# Designing a minibinder against YkuD

The target is the catalytic domain of the putative L,D-transpeptidase YkuD from Bacillus subtilis.

Target sequence: YHIAVSIGAKTLTLSLNNRVMKTYPIAVGKILTQTPTGEFYIINRQRNPGGPFGAYWLSLSKQHYGIHGTNNPASIGKAVSKGCIRMHNKDVIELASIVPNGTRVTIN

Starting binder sequence: MSWETWAKWNKELYEEAKEKGDEDKAFEWAITWGKAVYNVNPNPEDKELQEVFEILIEAYKKYGDKVLEEIKEDMETDRDKRLYKIIKKILKSQ

The predicted pose of the binder on its target:
């Protein structure tokens, strides 16, 4: 599996063997607290993490950043976070059920 | 991961931005730090929350009501909006 995040398009695309399986709408960081670009991996996960993270948290290999659910679904599709990637709770649950820890994440 | 962990992370990001001299980024992290602390303990007298208030007071003294407009934009939840009312009262009393 490979996860491709487009900050400009505000989408997360899941691929297997270079075939697009799913594309999800996301929230990304504000200009001053932008979502970091580059190559990362999912390194850990927590179902029902508490805090502002909705139904699931997936740690990225960059400290303090992750892909997570939200308690504010109206934020999806906007650049309003402080850098983390927000997903609808149903979408992050599905993503977490498909991809293992170690999955490569490219953010552009 | 807990609200306490999120508060700690935002404090660290605030301190990093301050060390680099990026005042605009530090201000954004201070707002989020305050929201996280208020979720841990919704008490205006909380010592860590008071540290955030002092940061916001200094910004308000320098820039005026524009600071309140920027703080309001970060308020997403009902708890955030209750915190905003407290912050507005504190800043307007300056």
């Amino acid at each position: 599996y490979h996860i491709a995040v487009s900050i400009g398009a505000k989408t997360l695309t899941l691929s297997l063997n270079n075939r697009v399986m799913k594309t999800y709408p996301i929230a990304v960081g504000k200009i001053l607290t932008q979502t970091p670009t580059g190559e990362f991996y999912i390194i850990n996960r927590q179902r029902n993490p508490g805090g502002p993270f909705g139904a699931y948290w997936l740690s990225l290999s960059k400290q303090h950043y992750g892909i997570h659910g939200t308690n504010n679904p109206a934020s999806i599709g906007k650049a309003v976070s402080k850098g983390c990637i927000r997903m609808h709770n149903k979408d992050v649950i599905e993503l977490a059920s498909i991809v293992p820890n170690g999955t490569r994440v490219t953010i552009n | 991961m807990s609200w306490e962990t999120w508060a700690k992370w935002n404090k660290e990001l605030y301190e990093e931005a301050k060390e680099k001299g990026d005042e605009d980024k530090a201000f954004e992290w201070a707002i989020t730090w305050g929201k996280a602390v208020y979720n841990v303990n919704p008490n205006p007298e909380d010592k860590e929350l008071q540290e955030v208030f002092e940061i916001l007071i200094e910004a308000y003294k320098k820039y005026g009501d524009k600071v309140l407009e920027e703080i309001k934009e970060d308020m997403e939840t009902d708890r955030d909006k209750r915190l905003y009312k407290i912050i507005k009262k504190i800043l307007k009393s300056q």

Every structure and effect reported here rests on a computed prediction of the interface, not on measurement.

## Around target His64 and Thr33

Design 1 makes the binder swaps Leu13Asp and Trp29Tyr. This variant is predicted to engage the target more strongly than the starting binder, and becomes the baseline. The starting binder cannot be placed reliably, so there are no old contacts to compare. Now Asp13 in helix 1 hydrogen-bonds to target His64, which a leucine side chain cannot do, and Tyr29 in helix 2 rests against target Thr33. Either swap could supply the gain.

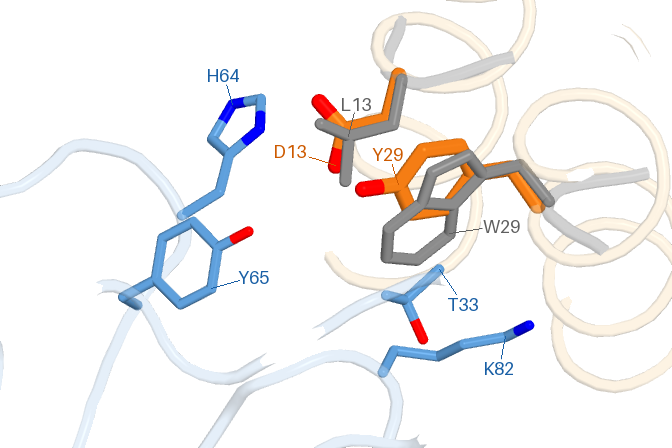
Trp29Tyr and Leu13Asp, with old side chains gray, new ones orange, and target Thr33, His64, Tyr65 and Lys82 blue. Throughout, dashed lines are the polar contacts of just the one model drawn; only those that persist from model to model count as bonds in the text.

## The binder's N-terminus and helical body

Design 2 combines Met1Ser, Asp24Leu and Lys25Glu. From what the model says, they likely have little effect on binding, and the baseline stays. Ser1 loses methionine's backbone hydrogen bonds to target Gln46 and Pro49 and its packing against target Phe53 and Trp57. In helix 2, Leu24 keeps the contact with target Leu32, while Glu25 only grazes it. New contacts, including binder Trp9 against target Phe53, may compensate.

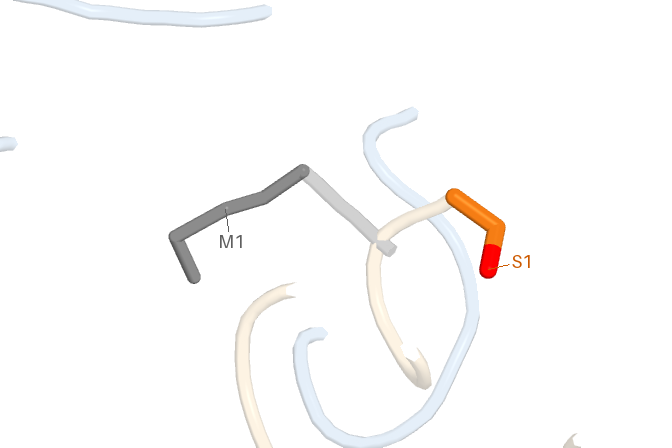
Met1Ser, with the old binder laid onto the new pose and no target residue near enough to draw.

Design 3 brings Ser2Gly, Glu28Ala and Arg79Tyr. The set appears to improve predicted binding and is carried forward. Gly2 makes a backbone hydrogen bond with target Pro49, which serine only brushed, perhaps because glycine lets the terminal loop bend more freely. Ala28 in helix 2 gives up salt bridges to target Lys30 and Lys82 but still meets target Leu32, so those bridges seem dispensable. Position 79 in helix 5 has no lasting target contact with either residue.

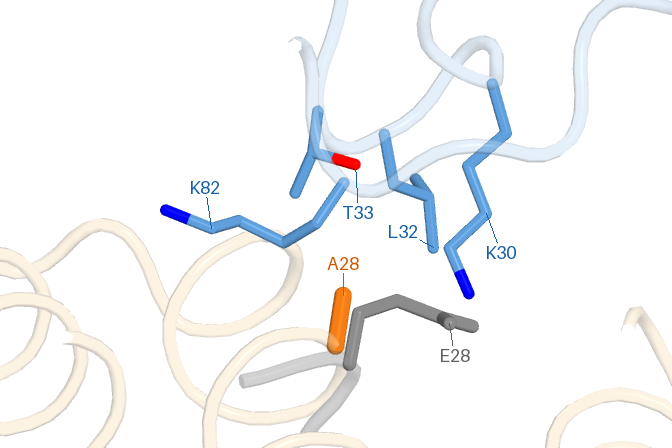
Glu28Ala beside target Lys30, Leu32, Thr33 and Lys82.

Design 4 carries Lys35Gln, Asn41Asp and Tyr63Arg. It is modelled to engage the target slightly more strongly than the baseline, and replaces it. These positions, in helix 2, a loop and helix 3, hold no steady target contact before or after, so any effect is presumably indirect. Elsewhere, binder Asp74 gains salt bridges to target Lys30 and Lys82 as binder Glu70 and Asp13 lose theirs, and binder Thr32 gains a hydrogen bond to target Lys82.

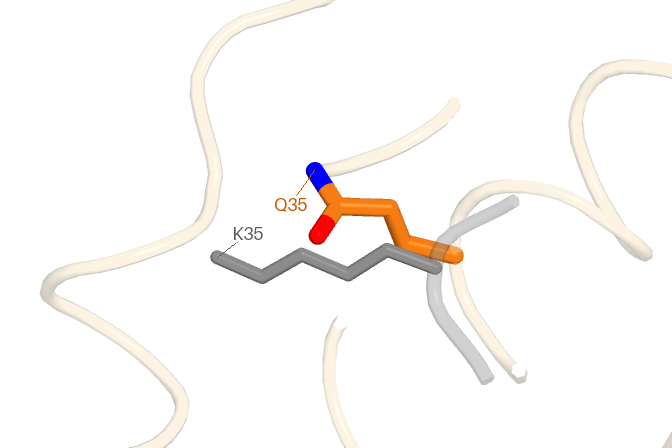
Lys35Gln, with no target residue near enough to draw.

Design 5 tries Met1Ser, Trp3Thr and Asp24Trp. The model suggests that they likely diminish binding greatly, and they are dropped. The binder no longer docks convincingly. In the baseline, Trp3 in helix 1 lies against target Gly51 and Pro52, a surface suited to a broad, flat ring. Since Met1Ser is tolerated in design 2, losing that ring or adding bulk beside target Leu32 is the likelier cause.

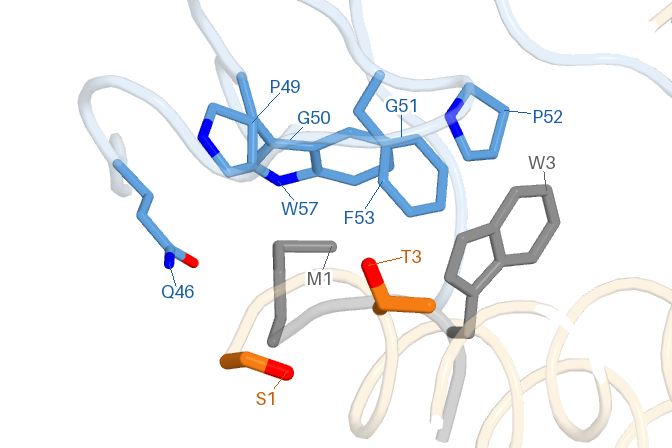
Met1Ser and Trp3Thr with target Gln46, Pro49, Gly50, Gly51, Pro52, Phe53 and Trp57.

## Helix 1 and its neighbours

Design 6 introduces Asp13Glu, Asp24Glu and Lys25Val. They appear to impair computed binding and are not kept. Both longer acids retain their target partners, His64 and Leu32 respectively, and Val25 sits more firmly on target Leu32 than lysine did. The contacts do not explain the decline.

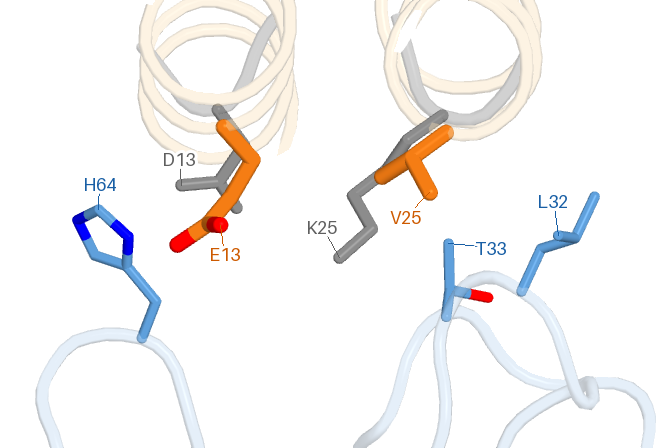
Asp13Glu and Lys25Val with target Leu32, Thr33 and His64.

Design 7 makes the swaps Gly2His, Trp9Ser and Glu12Thr. This variant is predicted to engage the target far less strongly than the baseline, which stands. No dependable pose emerges. Before the swaps, Trp9 leans on target Trp57 and His64, Glu12 hydrogen-bonds to that histidine, and Gly2 bonds to the target backbone. Serine and threonine may be too short to keep helix 1 anchored, though His2 could also contribute.

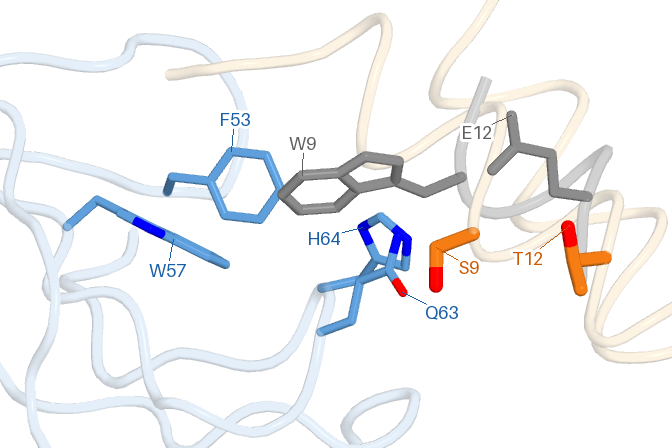
Trp9Ser and Glu12Thr with target Phe53, Trp57, Gln63 and His64.

Design 8 pairs Trp3Tyr with Trp9Leu. According to the model, the pair likely diminishes binding sharply, so both tryptophans stay. The binder's placement is again uncertain. Keeping position 3 aromatic and position 9 hydrophobic is not enough, which suggests that the target's Gly51–Pro52 patch, its Trp57–His64 patch or both need tryptophan's large ring.

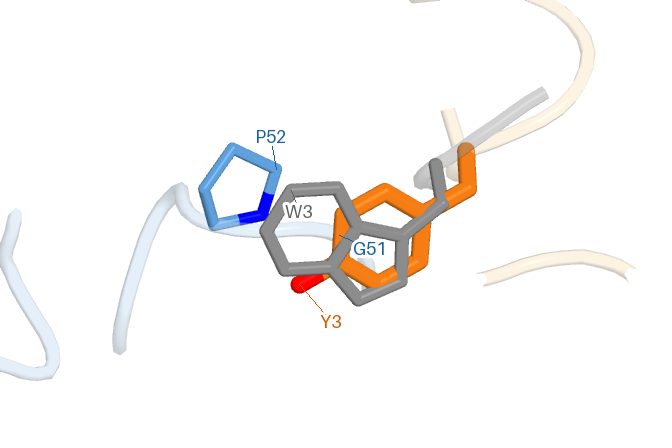
Trp3Tyr beside target Gly51 and Pro52.

## Around target Lys30, Lys82 and His64

Design 9 combines Ala28Phe, Thr32Val and Asp74Ser. The combination appears to impair predicted binding and is set aside. Phe28 reaches target Lys30, Leu32, Thr33 and Lys82, where alanine makes only glancing contact. However, Val32 in helix 2 loses the hydrogen bond to target Lys82, and Ser74 in helix 4 loses the salt bridges to both lysines. Extra nonpolar packing seems a poor substitute for polar partners at these positive charges.

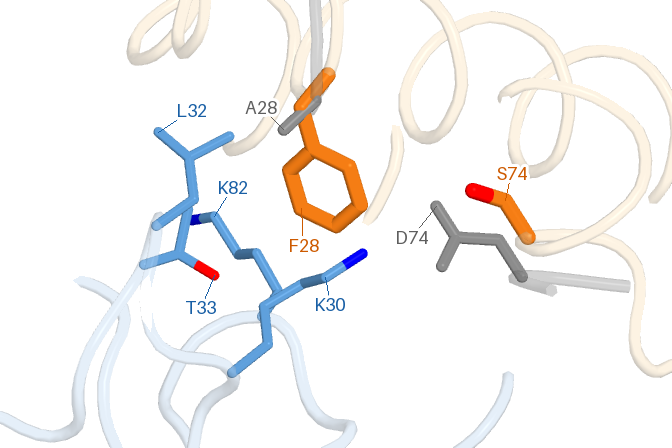
Ala28Phe and Asp74Ser with target Lys30, Leu32, Thr33 and Lys82.

Design 10 carries Asp13Leu, Ala28Phe and Thr32Val. It is computed to engage the target much less strongly than the baseline and is discarded. Leu13 touches target His64 and Lys82 but lacks aspartate's hydrogen bond to the histidine. Target Lys82 also loses its bonds to binder positions 32 and 74. Crowding a charged group with nonpolar side chains while removing its partners may explain the large loss.

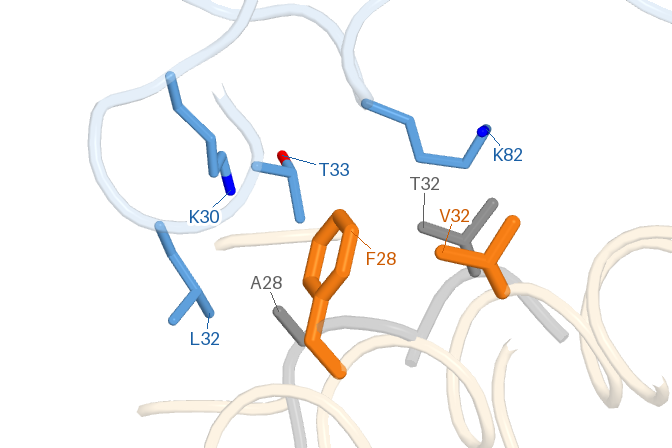
Ala28Phe and Thr32Val with target Lys30, Leu32, Thr33 and Lys82.

Design 11 tries Trp9Tyr, Glu12Gln and Tyr29Leu. By the model's account, they likely diminish binding severely, and the baseline holds. No reliable complex is left to inspect. The swaps shrink the ring at target Trp57, remove a charge at target His64 and take the ring away from target Thr33. Replacing Trp9 is the common thread with designs 7 and 8, though none isolates it.

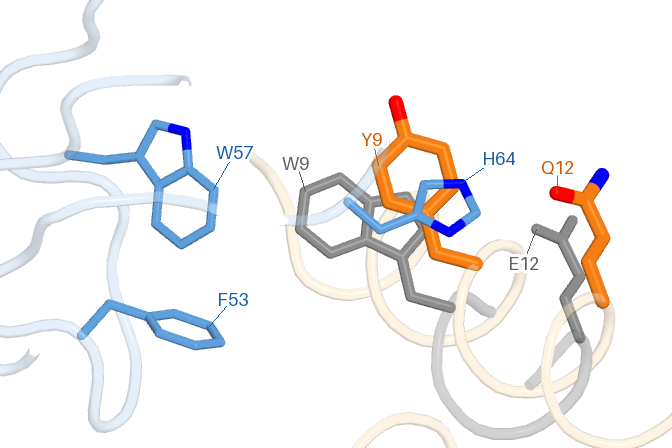
Trp9Tyr and Glu12Gln with target Phe53, Trp57 and His64.

Design 12 returns to starting residues with Asp13Leu, Ala28Glu and Tyr29Trp. This appears to impair modelled binding and is not adopted. Glu28 regains its salt bridges to target Lys30 and Lys82, and Trp29 adds contact with the latter, but Leu13 only rests against target His64. The lost hydrogen bond may outweigh those additions, or position 28 may simply prefer a small residue.

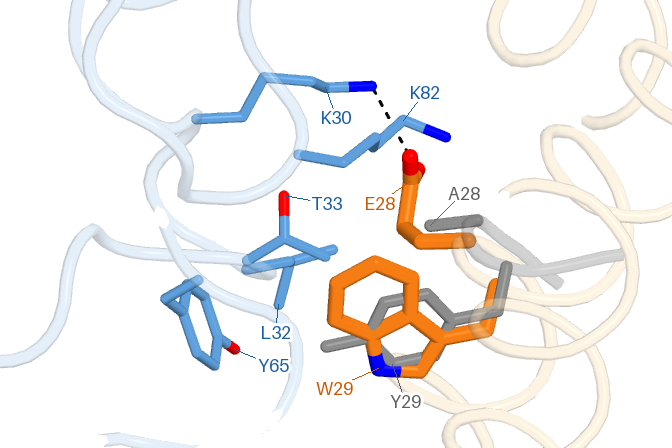
Ala28Glu and Tyr29Trp with target Lys30, Leu32, Thr33, Tyr65 and Lys82.

## The binder's scaffold and lysine-facing side

Design 13 introduces Tyr14Phe, Val40Thr and Met75Val. This variant is predicted to engage the target more strongly than the baseline, and takes its place. The positions lie in helix 1, helix 2 and a loop, with no persistent target contact before or after. The contacts do not account for the gain, which might come from within the binder's own fold.

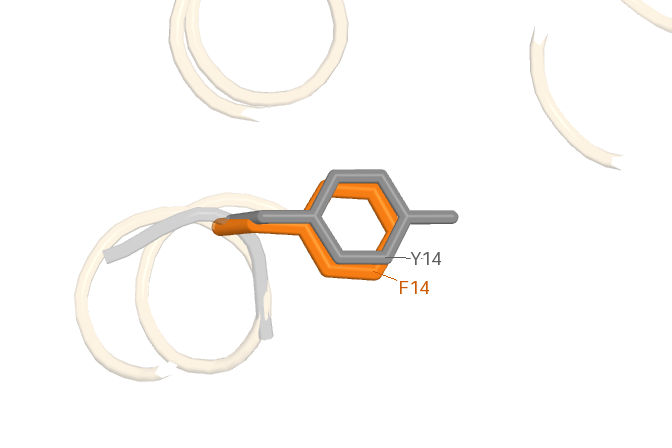
Tyr14Phe, with no target residue near enough to draw.

Design 14 brings Lys25Val, Lys47Pro and Asp74Ser. From what the model says, they likely diminish binding, and they are dropped. Val25 settles against target Leu32, but Ser74 only skims target Lys30 and forfeits both salt bridges. That loss is a plausible cause, as in design 9. Yet Val25 also occurs in design 6, and Pro47, though outside the interface, could disturb helix 3.

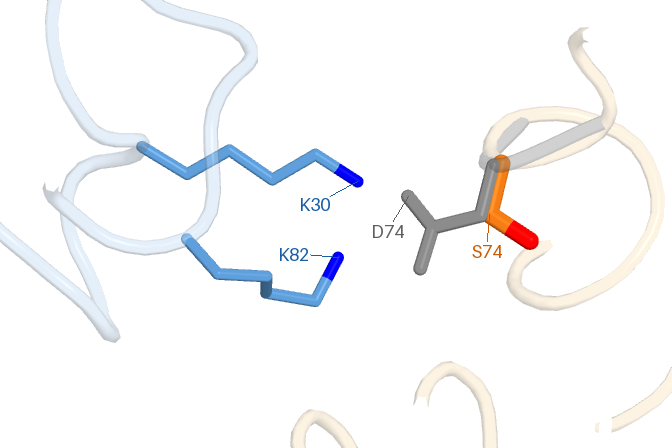
Asp74Ser beside target Lys30 and Lys82.

Design 15 combines Gly2Gln, Trp3Tyr and Trp9Thr. They appear to impair predicted binding heavily, leaving the baseline unchanged. The binder finds no trustworthy pose. As in design 8, the tryptophans facing target Pro52 and Trp57 are both gone, which may suffice whatever glutamine does to the backbone bond with target Pro49.

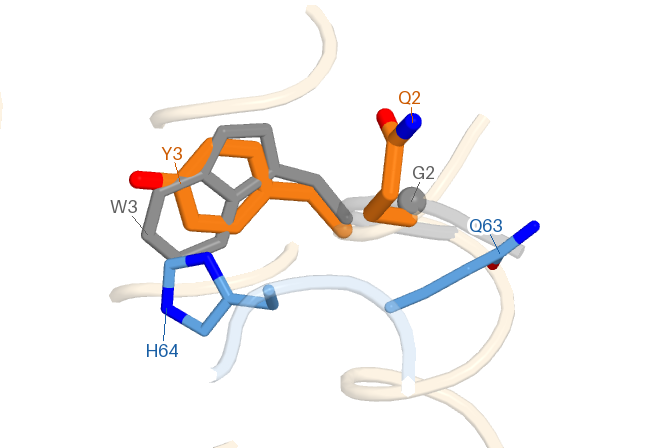
Gly2Gln and Trp3Tyr, with the old binder laid onto the new pose and target Gln63 and His64 drawn.

Design 16 makes the swaps Lys11Arg, Thr32Val and Thr40Ala. It is expected to engage the target about as strongly as the baseline, which is retained. Positions 11 and 40, in helices 1 and 2, remain outside the interface. Val32 still touches target Lys82 without threonine's hydrogen bond. That bond therefore seems optional, which points toward the accompanying swaps in designs 9 and 10.

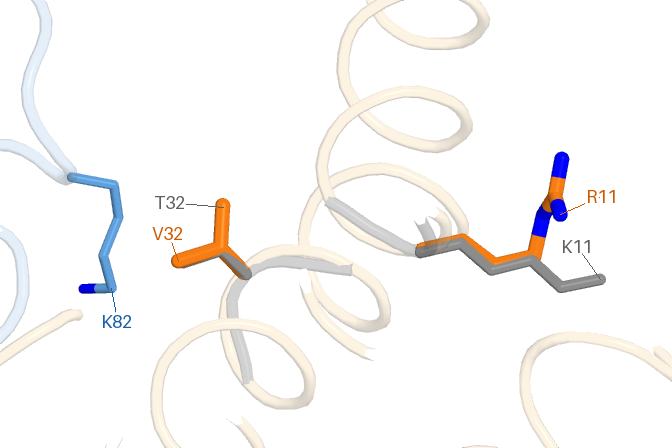
Thr32Val and Lys11Arg, with target Lys82 drawn.

## The whole interface

Design 13 is the best overall, with a confidently modelled interface and far better predicted binding than the start. It accumulates the swaps of designs 1, 3, 4 and 13.

Final binder sequence: MGWETWAKWNKEDFEEAKEKGDEDKAFAYAITWGQAVYNTDPNPEDKELQEVFEILIEAYKKRGDKVLEEIKEDVETDYDKRLYKIIKKILKSQ

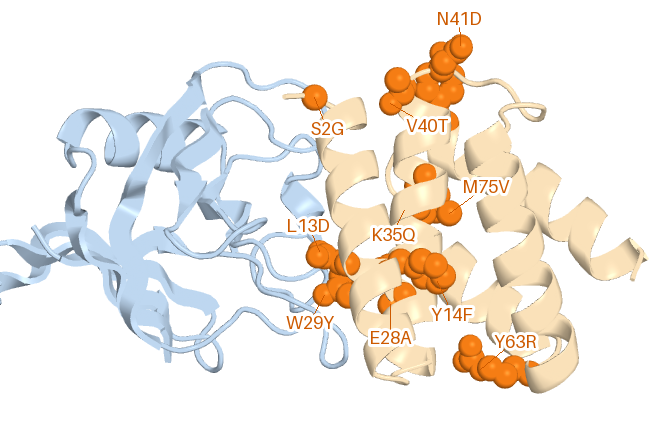
The final complex, with the target pale blue, the binder pale orange and side chains that differ from the start as orange spheres.

The predictions favor large aromatic side chains along binder helix 1: Trp3 against target Gly51 and Pro52, and Trp9 against target Trp57 and His64. They also favor acids at binder positions 12 and 13 to hydrogen-bond with target His64, and binder Asp74 to pair with target Lys30 and Lys82. The preferred binder has a flexible Gly2 at target Pro49, a small Ala28, and Tyr29 on target Thr33. Binder Trp6, on target Pro52, Phe53 and Lys82, and binder Glu76, at target Asn72 and Arg86, also belong to the interface but are never varied. Binder Met1, Asp24 and Thr32 make contacts that seem more negotiable.

Because the swaps come in groups, each preference is an inference. Taken together, the predictions argue against shrinking binder Trp3 or Trp9, removing the acids at binder positions 13 and 74, or enlarging position 28 just to add contacts.